# Side-chain swaps in a minibinder against a putative sensory transduction regulator

The target is a putative sensory transduction regulator from Propionibacteriaceae, or possibly one domain of it. Its site spans several strands and their neighbouring loops and helices, mixing hydrophobic patches with many acidic side chains.

Target sequence: MPIFGDTDDLQGADAATLGPITARRVEAALEALEVNYGEDPDGDLVAGFEGNPCWFRVSGPDNDPIAFSFNARWKAWLAPEQLGEALAAVNEWNVSQPFPRALCVQDESGELILGADYTTDHEFGVTDQQLRNDVTIAITTAINFFEYLAERFPGAVEASEEAMRDGEQDASEASAPADADEPRTS

Starting binder sequence: QFNNDNYLAYTILSLLRYYARKYGEKAKEFFDEYIKELKKLIGEDRETIKKFYKEFREAYKEFKKEQ

The predicted pose of the binder on its target:
């Protein structure tokens, strides 16, 4: 039985084959990178990194996928009074870093959501190796961005964690045994 | 390689808050109720949080059918 190429040669040939970008190929890249992922309510691929949700999509005009589209949102929100500080942080990141593109979105209540995007155009095809590289860059640079935000806004991280504990306090007042018996499994 | 966790309560809370804005006013009310319930579960173990999210997704599928 001829072994056509050792594993490296065969993987290189498969990894160098151009093909159309698809959501299944993005999912395969996540699996190859051993990312723990799931689906959001729309069925889009989502993974969390240090509690920060990130989406891994394909996009294109008229439902013709031509691009890998990565979106990330920071787990902490900023108060409306911090708009100037948030915009400054976003701009400073975008001036100093090539990826990802940082952004600030204000919701209807005035709270500020910081996040990032990374999009790569593959209109003429993409290899598996290139797609794994896109995903790796997206994740790695997003993690650096989340660390930057946590250093820039440590009070926001603390406030978000305190808000979570307040909800926990409300739930635990129903006499759940808190620590001793570890009955917190449902 | 990345040793990440999709089911941390912060991740799901951030997802629900984000989608509460995205899907329009009727969906926002639906997501806001689940955000309220998730906050009661903060501090619970991962299996409880994963079960919450699974139940949420099943409920959302039924909600969409009624729209």
């Amino acid at each position: 039985m001829p072994i056509f190429g050792d594993t490296d040669d065969l993987q290189g040939a498969d990894a160098a084959t151009l093909g159309p970008i698809t959501a299944r190929r993005v999912e395969a890249a996540l699996e190859a990178l051993e990312v723990n992922y799931g689906e959001d309510p729309d069925g889009d691929l989502v993974a969390g990194f240090e509690g920060n949700p990130c989406w891994f999509r394909v996009s294109g005009p008229d439902n013709d996928p031509i691009a890998f589209s990565f979106n990330a949102r920071w787990k902490a929100w900023l108060a409306p009074e911090q708009l100037g500080e948030a915009l400054a942080a976003v701009n400073e990141w975008n001036v100093s870093q090539p990826f990802p593109r940082a952004l600030c979105v204000q919701d209807e209540s005035g709270e500020l959501i910081l996040g990032a995007d990374y999009t790569t155009d593959h209109e003429f095809g993409v290899t598996d190796q290139q797609l794994r590289n896109d995903v790796t860059i997206a994740i790695t640079t997003a993690i650096n961005f989340f660390e930057y935000l946590a250093e820039r806004f440590p009070g926001a991280v603390e406030a978000s964690e305190e808000a979570m504990r307040d909800g926990e306090q409300d739930a635990s007042e129903a006499s759940a045994p808190a620590d001793a018996d570890e009955p917190r499994t449902s | 390689q990345f040793n990440n966790d999709n089911y941390l309560a912060y991740t799901i809370l951030s997802l629900l808050r984000y989608y509460a804005r995205k899907y329009g006013e009727k969906a926002k009310e639906f997501f806001d109720e689940y955000i309220k319930e998730l906050k009661k579960l903060i501090g619970e173990d991962r299996e409880t949080i994963k079960k919450f999210y699974k139940e949420f997704r099943e409920a959302y599928k039924e909600f969409k059918k009624e729209q």

The 67-residue binder had an N-terminal loop and three helices. Each round applied swaps to the template, the best design so far, and was compared with it. All structures and effects came from computation, not from experiment.

## Round 1: T11I, D32L, R46E

Together, T11I, D32L and R46E were predicted to strengthen binding greatly, and became part of the template. In helix 1, T11 had rested on target G48 and P53, whereas I11 grazed N36, Y37, V46 and G48. Binder L32 newly brushed target M164, and position 46 still made no steady contact. The pose shifted, and binder D5 gained a hydrogen bond to the target's E50 backbone. That repositioning may have mattered more than the light new contacts.

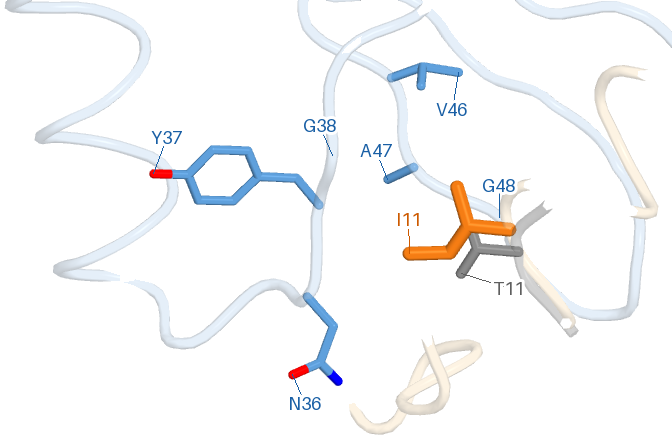
T11I near target N36, Y37, V46 and G48, with the old side chain gray, the new one orange and target residues blue. Only one of the repeated predictions is pictured each time, with dashes for its possible hydrogen bonds; the text counts only contacts that most of the models share.

## Round 2: K22N, E25Y, K39H

With K22N, E25Y and K39H, predicted binding was weaker, so the template stayed. In helix 2, binder K39 had formed a salt bridge with target E168, which the shorter, mostly uncharged histidine only brushed, a plausible cost. Binder Y25 lost the contact with target S109, while N22 merely grazed I113.

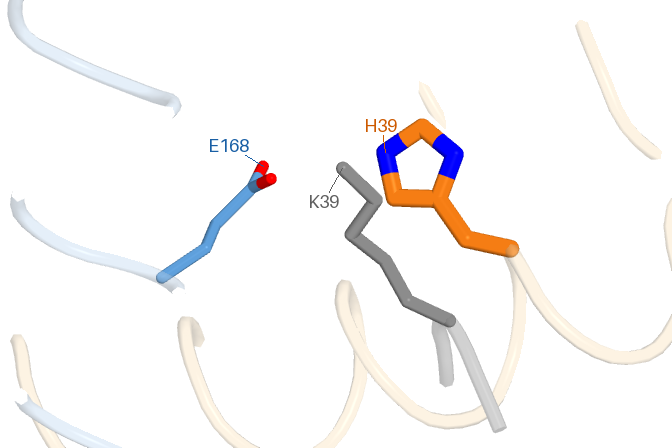
K39H beside target E168.

## Round 3: Q1M, N6D

Q1M and N6D were expected to reduce affinity sharply and were dropped. The binder's first residue moved from target E34 to L33, D6 kept little of the packing against target N36, and the pose shifted. Added negative charge may have suited this acidic surface poorly.

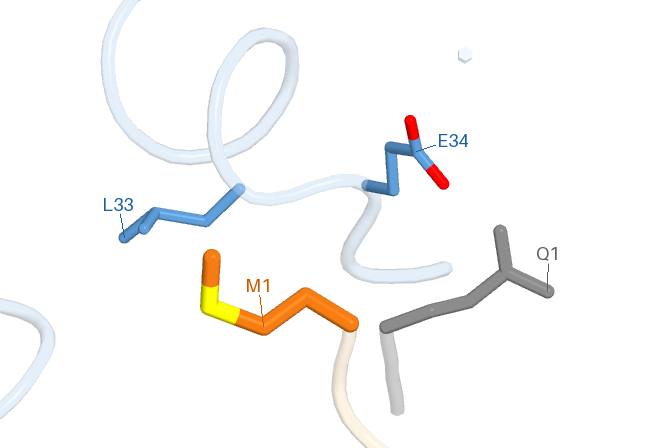
Q1M near target L33 and E34.

## Round 4: S14A, E25K, R57K

S14A, E25K and R57K were predicted to be beneficial and joined the template. Binder A14 still packed on target G51 and P53, without serine's hydrogen bond. In helix 3, K57 kept target P41 but gave up arginine's bonds to E39 and D40. Binder K25 only brushed target E108. These contacts did not explain the gain, though replacing an acid with a base may have helped.

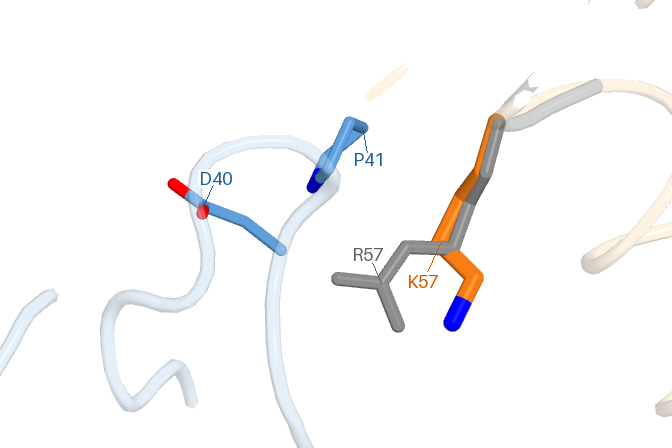
R57K near target D40 and P41, with the old binder overlaid on the new pose.

## Round 5: K36L, K39L

The pair K36L and K39L was predicted to weaken binding and was not kept. Binder L36 traded target S172 for E168 and A171, while L39 lost the salt bridge to E168. As in round 2, this suggested that the glutamate preferred a positive partner.

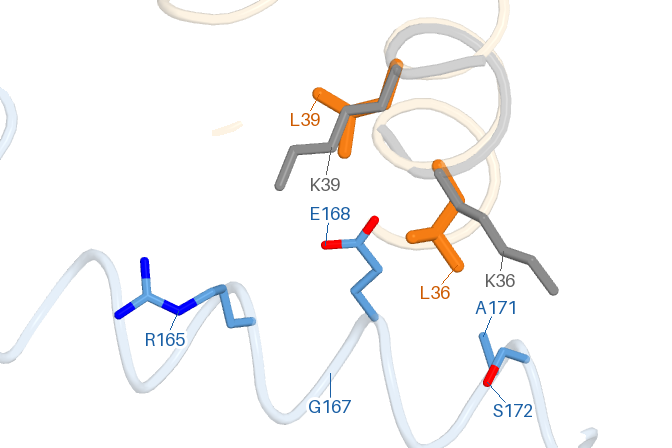
K36L and K39L near target E168, A171 and S172.

## Round 6: N4H, D5S, R21E

Predicted binding was far weaker after N4H, D5S and R21E, leaving the template unchanged. Binder N4 and D5 had tied the N-terminal loop to the target backbone at N36 and from G48 to G51. H4 barely reached N36, and S5 lost steady contact. Binder E21 left target W77 and I113 to pair with R73, and the pose shifted. Losing the loop's hydrogen bonds was a likely cause.

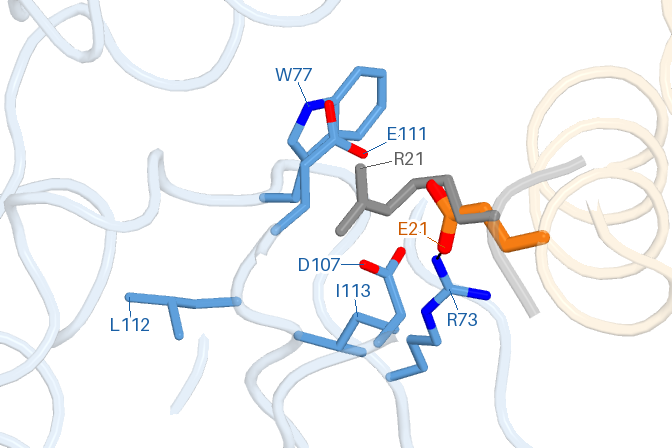
R21E among target R73, W77, D107, E111 and I113.

## Round 7: F2Y, N4H, A14E

F2Y, N4H and A14E were predicted to be strongly deleterious and were discarded. Binder F2 had nestled against target V35, T136, I139 and T140; the more polar tyrosine kept only I139 and picked up F49. Binder H4 again lost asparagine's hydrogen bonds, and E14 lost target P53. In the shifted pose, binder D5 also left target G48, so the loop seemed to loosen as a unit.

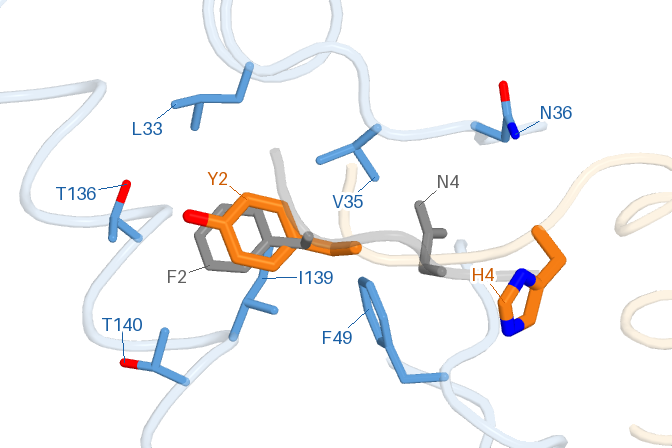
F2Y and N4H near target V35, N36, F49 and I139.

## Round 8: N3K, N6K

N3K and N6K were expected to enhance affinity and were carried forward. Binder N3 had made no steady contact, but K3 packed on target E50 and I143, formed a salt bridge with E147 and bonded backbone to backbone with E50. Binder K6 replaced packing on target N36 with a hydrogen bond from its own backbone. Lysine's long, positively tipped chain probably suited this mix of hydrophobic and acidic neighbours.

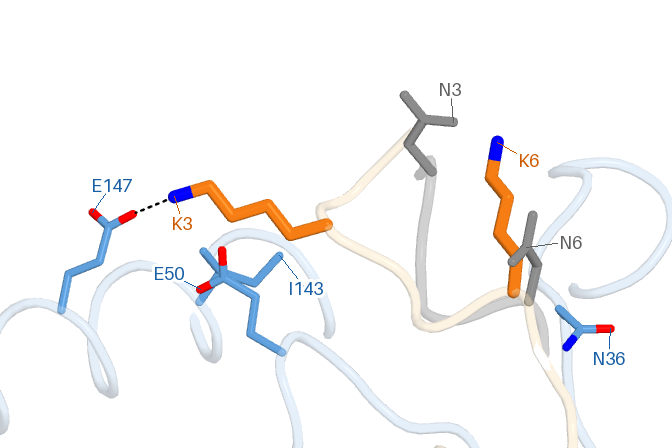
N3K and N6K near target N36, E50, I143 and E147, with the old binder overlaid on the new pose.

## Round 9: R21K, Y60H

R21K and Y60H were predicted to be neutral, and the template stood. Like arginine, binder K21 lay on target W77 and paired with D107 and E111. Binder H60 packed on target P41 as tyrosine had. Preserving the charge and the ring apparently sufficed.

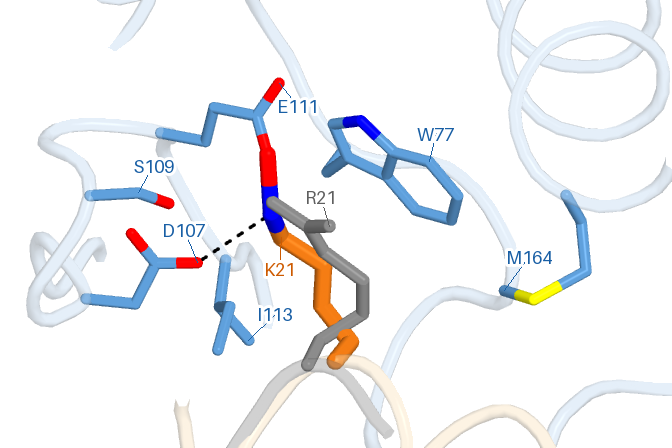
R21K near target W77, D107 and E111.

## Round 10: K3I, L15F, K57I

K3I, L15F and K57I were predicted to weaken binding severely and were set aside. No reliable pose emerged, so the new contacts were unknown. The swaps removed the binder lysines at target E147 and P41, and enlarged L15, which had fitted against target D40 and W55. Lost charge or crowding could have been responsible.

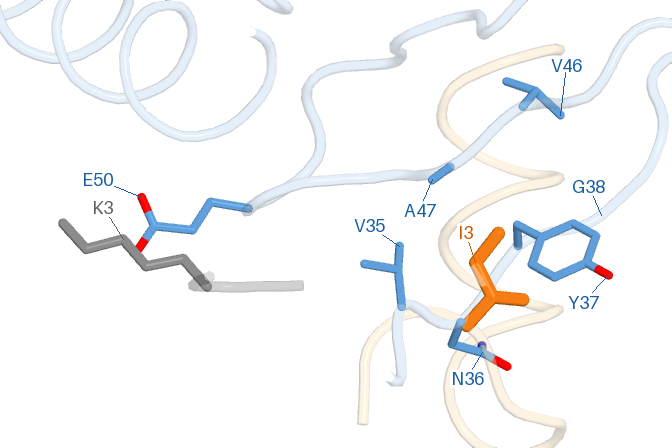
K3I with target V35, N36 and E50, the variant overlaid on the template's pose.

## Round 11: D5W, K6R, L15R

For D5W, K6R and L15R, predicted binding was much weaker, and the template remained. The complex could not be modelled with confidence. Tryptophan could not be expected to mimic binder D5's bonds to the target backbone, and R15 brought charge where leucine had packed on target W55. K6R, at target N36, was chemically milder.

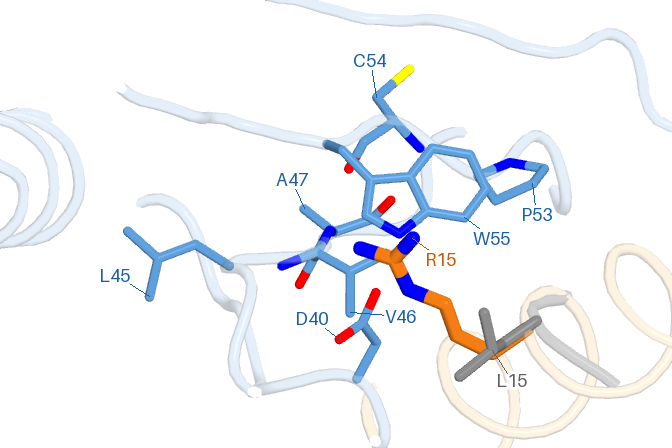
L15R near target D40, V46 and W55, the variant overlaid on the template's pose.

## Round 12: N4Q, K6N, L32M

The swaps N4Q, K6N and L32M were predicted to be deleterious and were dropped. The longer binder Q4 bonded to the target backbone at E34 instead of G48, while N6 still bonded to N36. Binder M32 kept target M164 and G167 and added E168. Binder K3 lost its backbone bond to target E50, hinting at a disturbed loop.

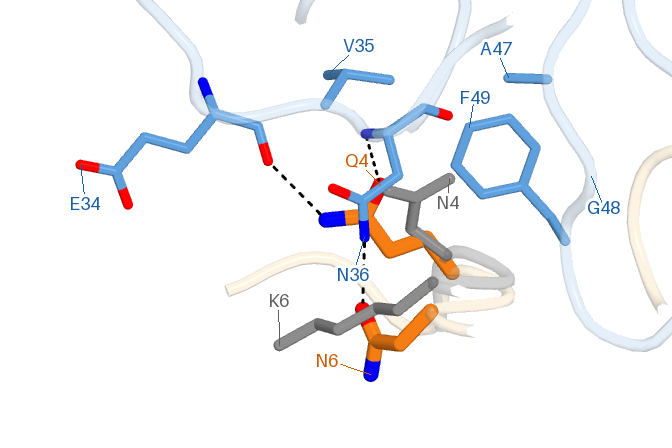
N4Q and K6N near target E34, N36 and G48.

## Round 13: N4S, Y53L, K57R

N4S, Y53L and K57R were expected to reduce affinity greatly, so the template held. Binder S4 touched only target F49, perhaps being too short for asparagine's bonds. Lacking tyrosine's hydroxyl, binder L53 lost the hydrogen bond to the target's E39 backbone. Binder R57 regained its salt bridge with E39, evidently without compensating.

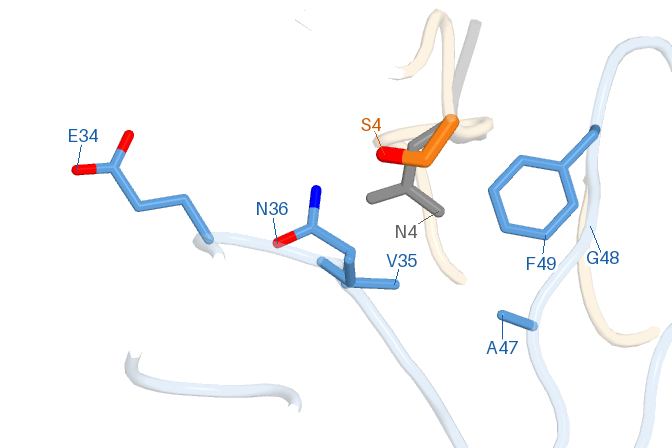
N4S near target N36, G48 and F49.

## Round 14: F2Y, Y7L, R21M

Predicted binding became far weaker with F2Y, Y7L and R21M, and none was kept. Binder Y2 lost all steady contact as the pose shifted, again suggesting that its hydroxyl was unwelcome. Binder L7 lost a faint touch on target N36. Binder M21 still packed on target W77 but could not pair with D107 or E111.

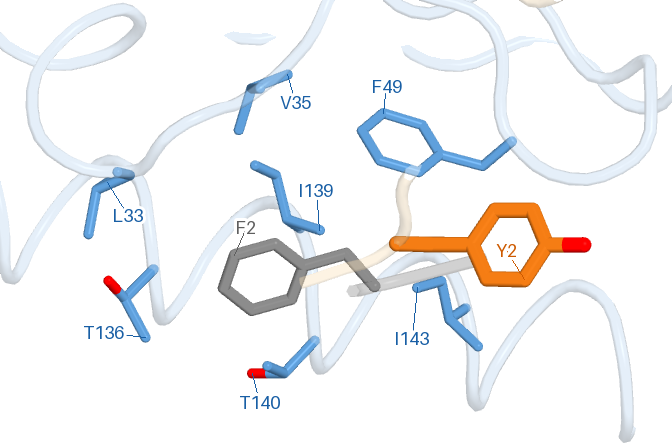
F2Y near target V35, F49, T136, I139 and T140.

## Round 15: I35N, K36N, Y60K

I35N, K36N and Y60K were predicted to be highly deleterious and were not adopted. Binder I35 and K36 had packed on target E168, K36 had bonded to S172, and Y60 had covered P41. Lost packing was plausible, but without a trustworthy pose the cause stayed open.

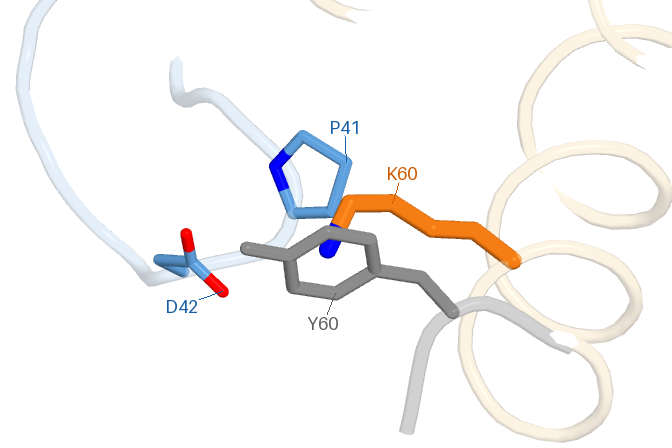
Y60K beside target P41 and D42.

## The resulting design

The best design came from round 8, with far stronger predicted binding than the start and a confidently modelled interface. It carried N3K, N6K, T11I, S14A, E25K, D32L, R46E and R57K.

Final binder sequence: QFKNDKYLAYIILALLRYYARKYGKKAKEFFLEYIKELKKLIGEDEETIKKFYKEFKEAYKEFKKEQ

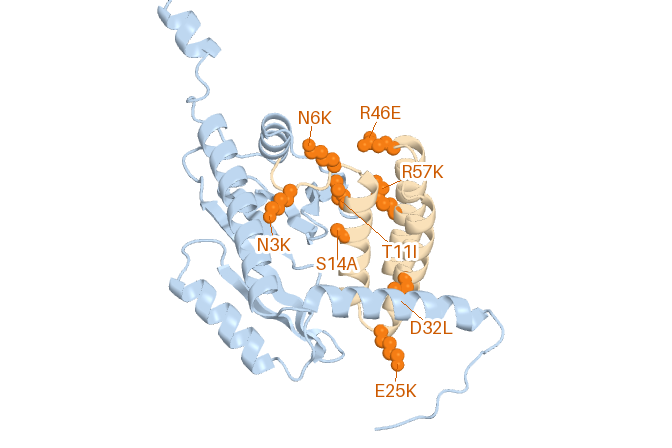
The final complex, with the target pale blue, the binder pale orange and side chains that differ from the start as orange spheres.

## What this target wants

Because swaps always came in groups, preferences at single positions remain inferences. The predictions favored a well-anchored N-terminal loop: binder F2 against target V35, F49 and I139, N4 and D5 bonding to the target backbone, K3 reaching E147, and K6 beside N36.

In the binder's helices, they favored hydrophobic I11 and L15 on the target's strands, a small residue at 14, and L32 against target M164. Binder position 21 suited arginine or lysine facing target D107 and E111, and position 39 suited lysine facing E168. Binder Y53 supplied a hydrogen bond to target E39, and either tyrosine or histidine served at 60 over P41.

The predictions argued against tyrosine at binder position 2, replacing N4 or D5, bulk or charge at 15, new acidic side chains at the interface, and removing the positive charges that met the target's acids.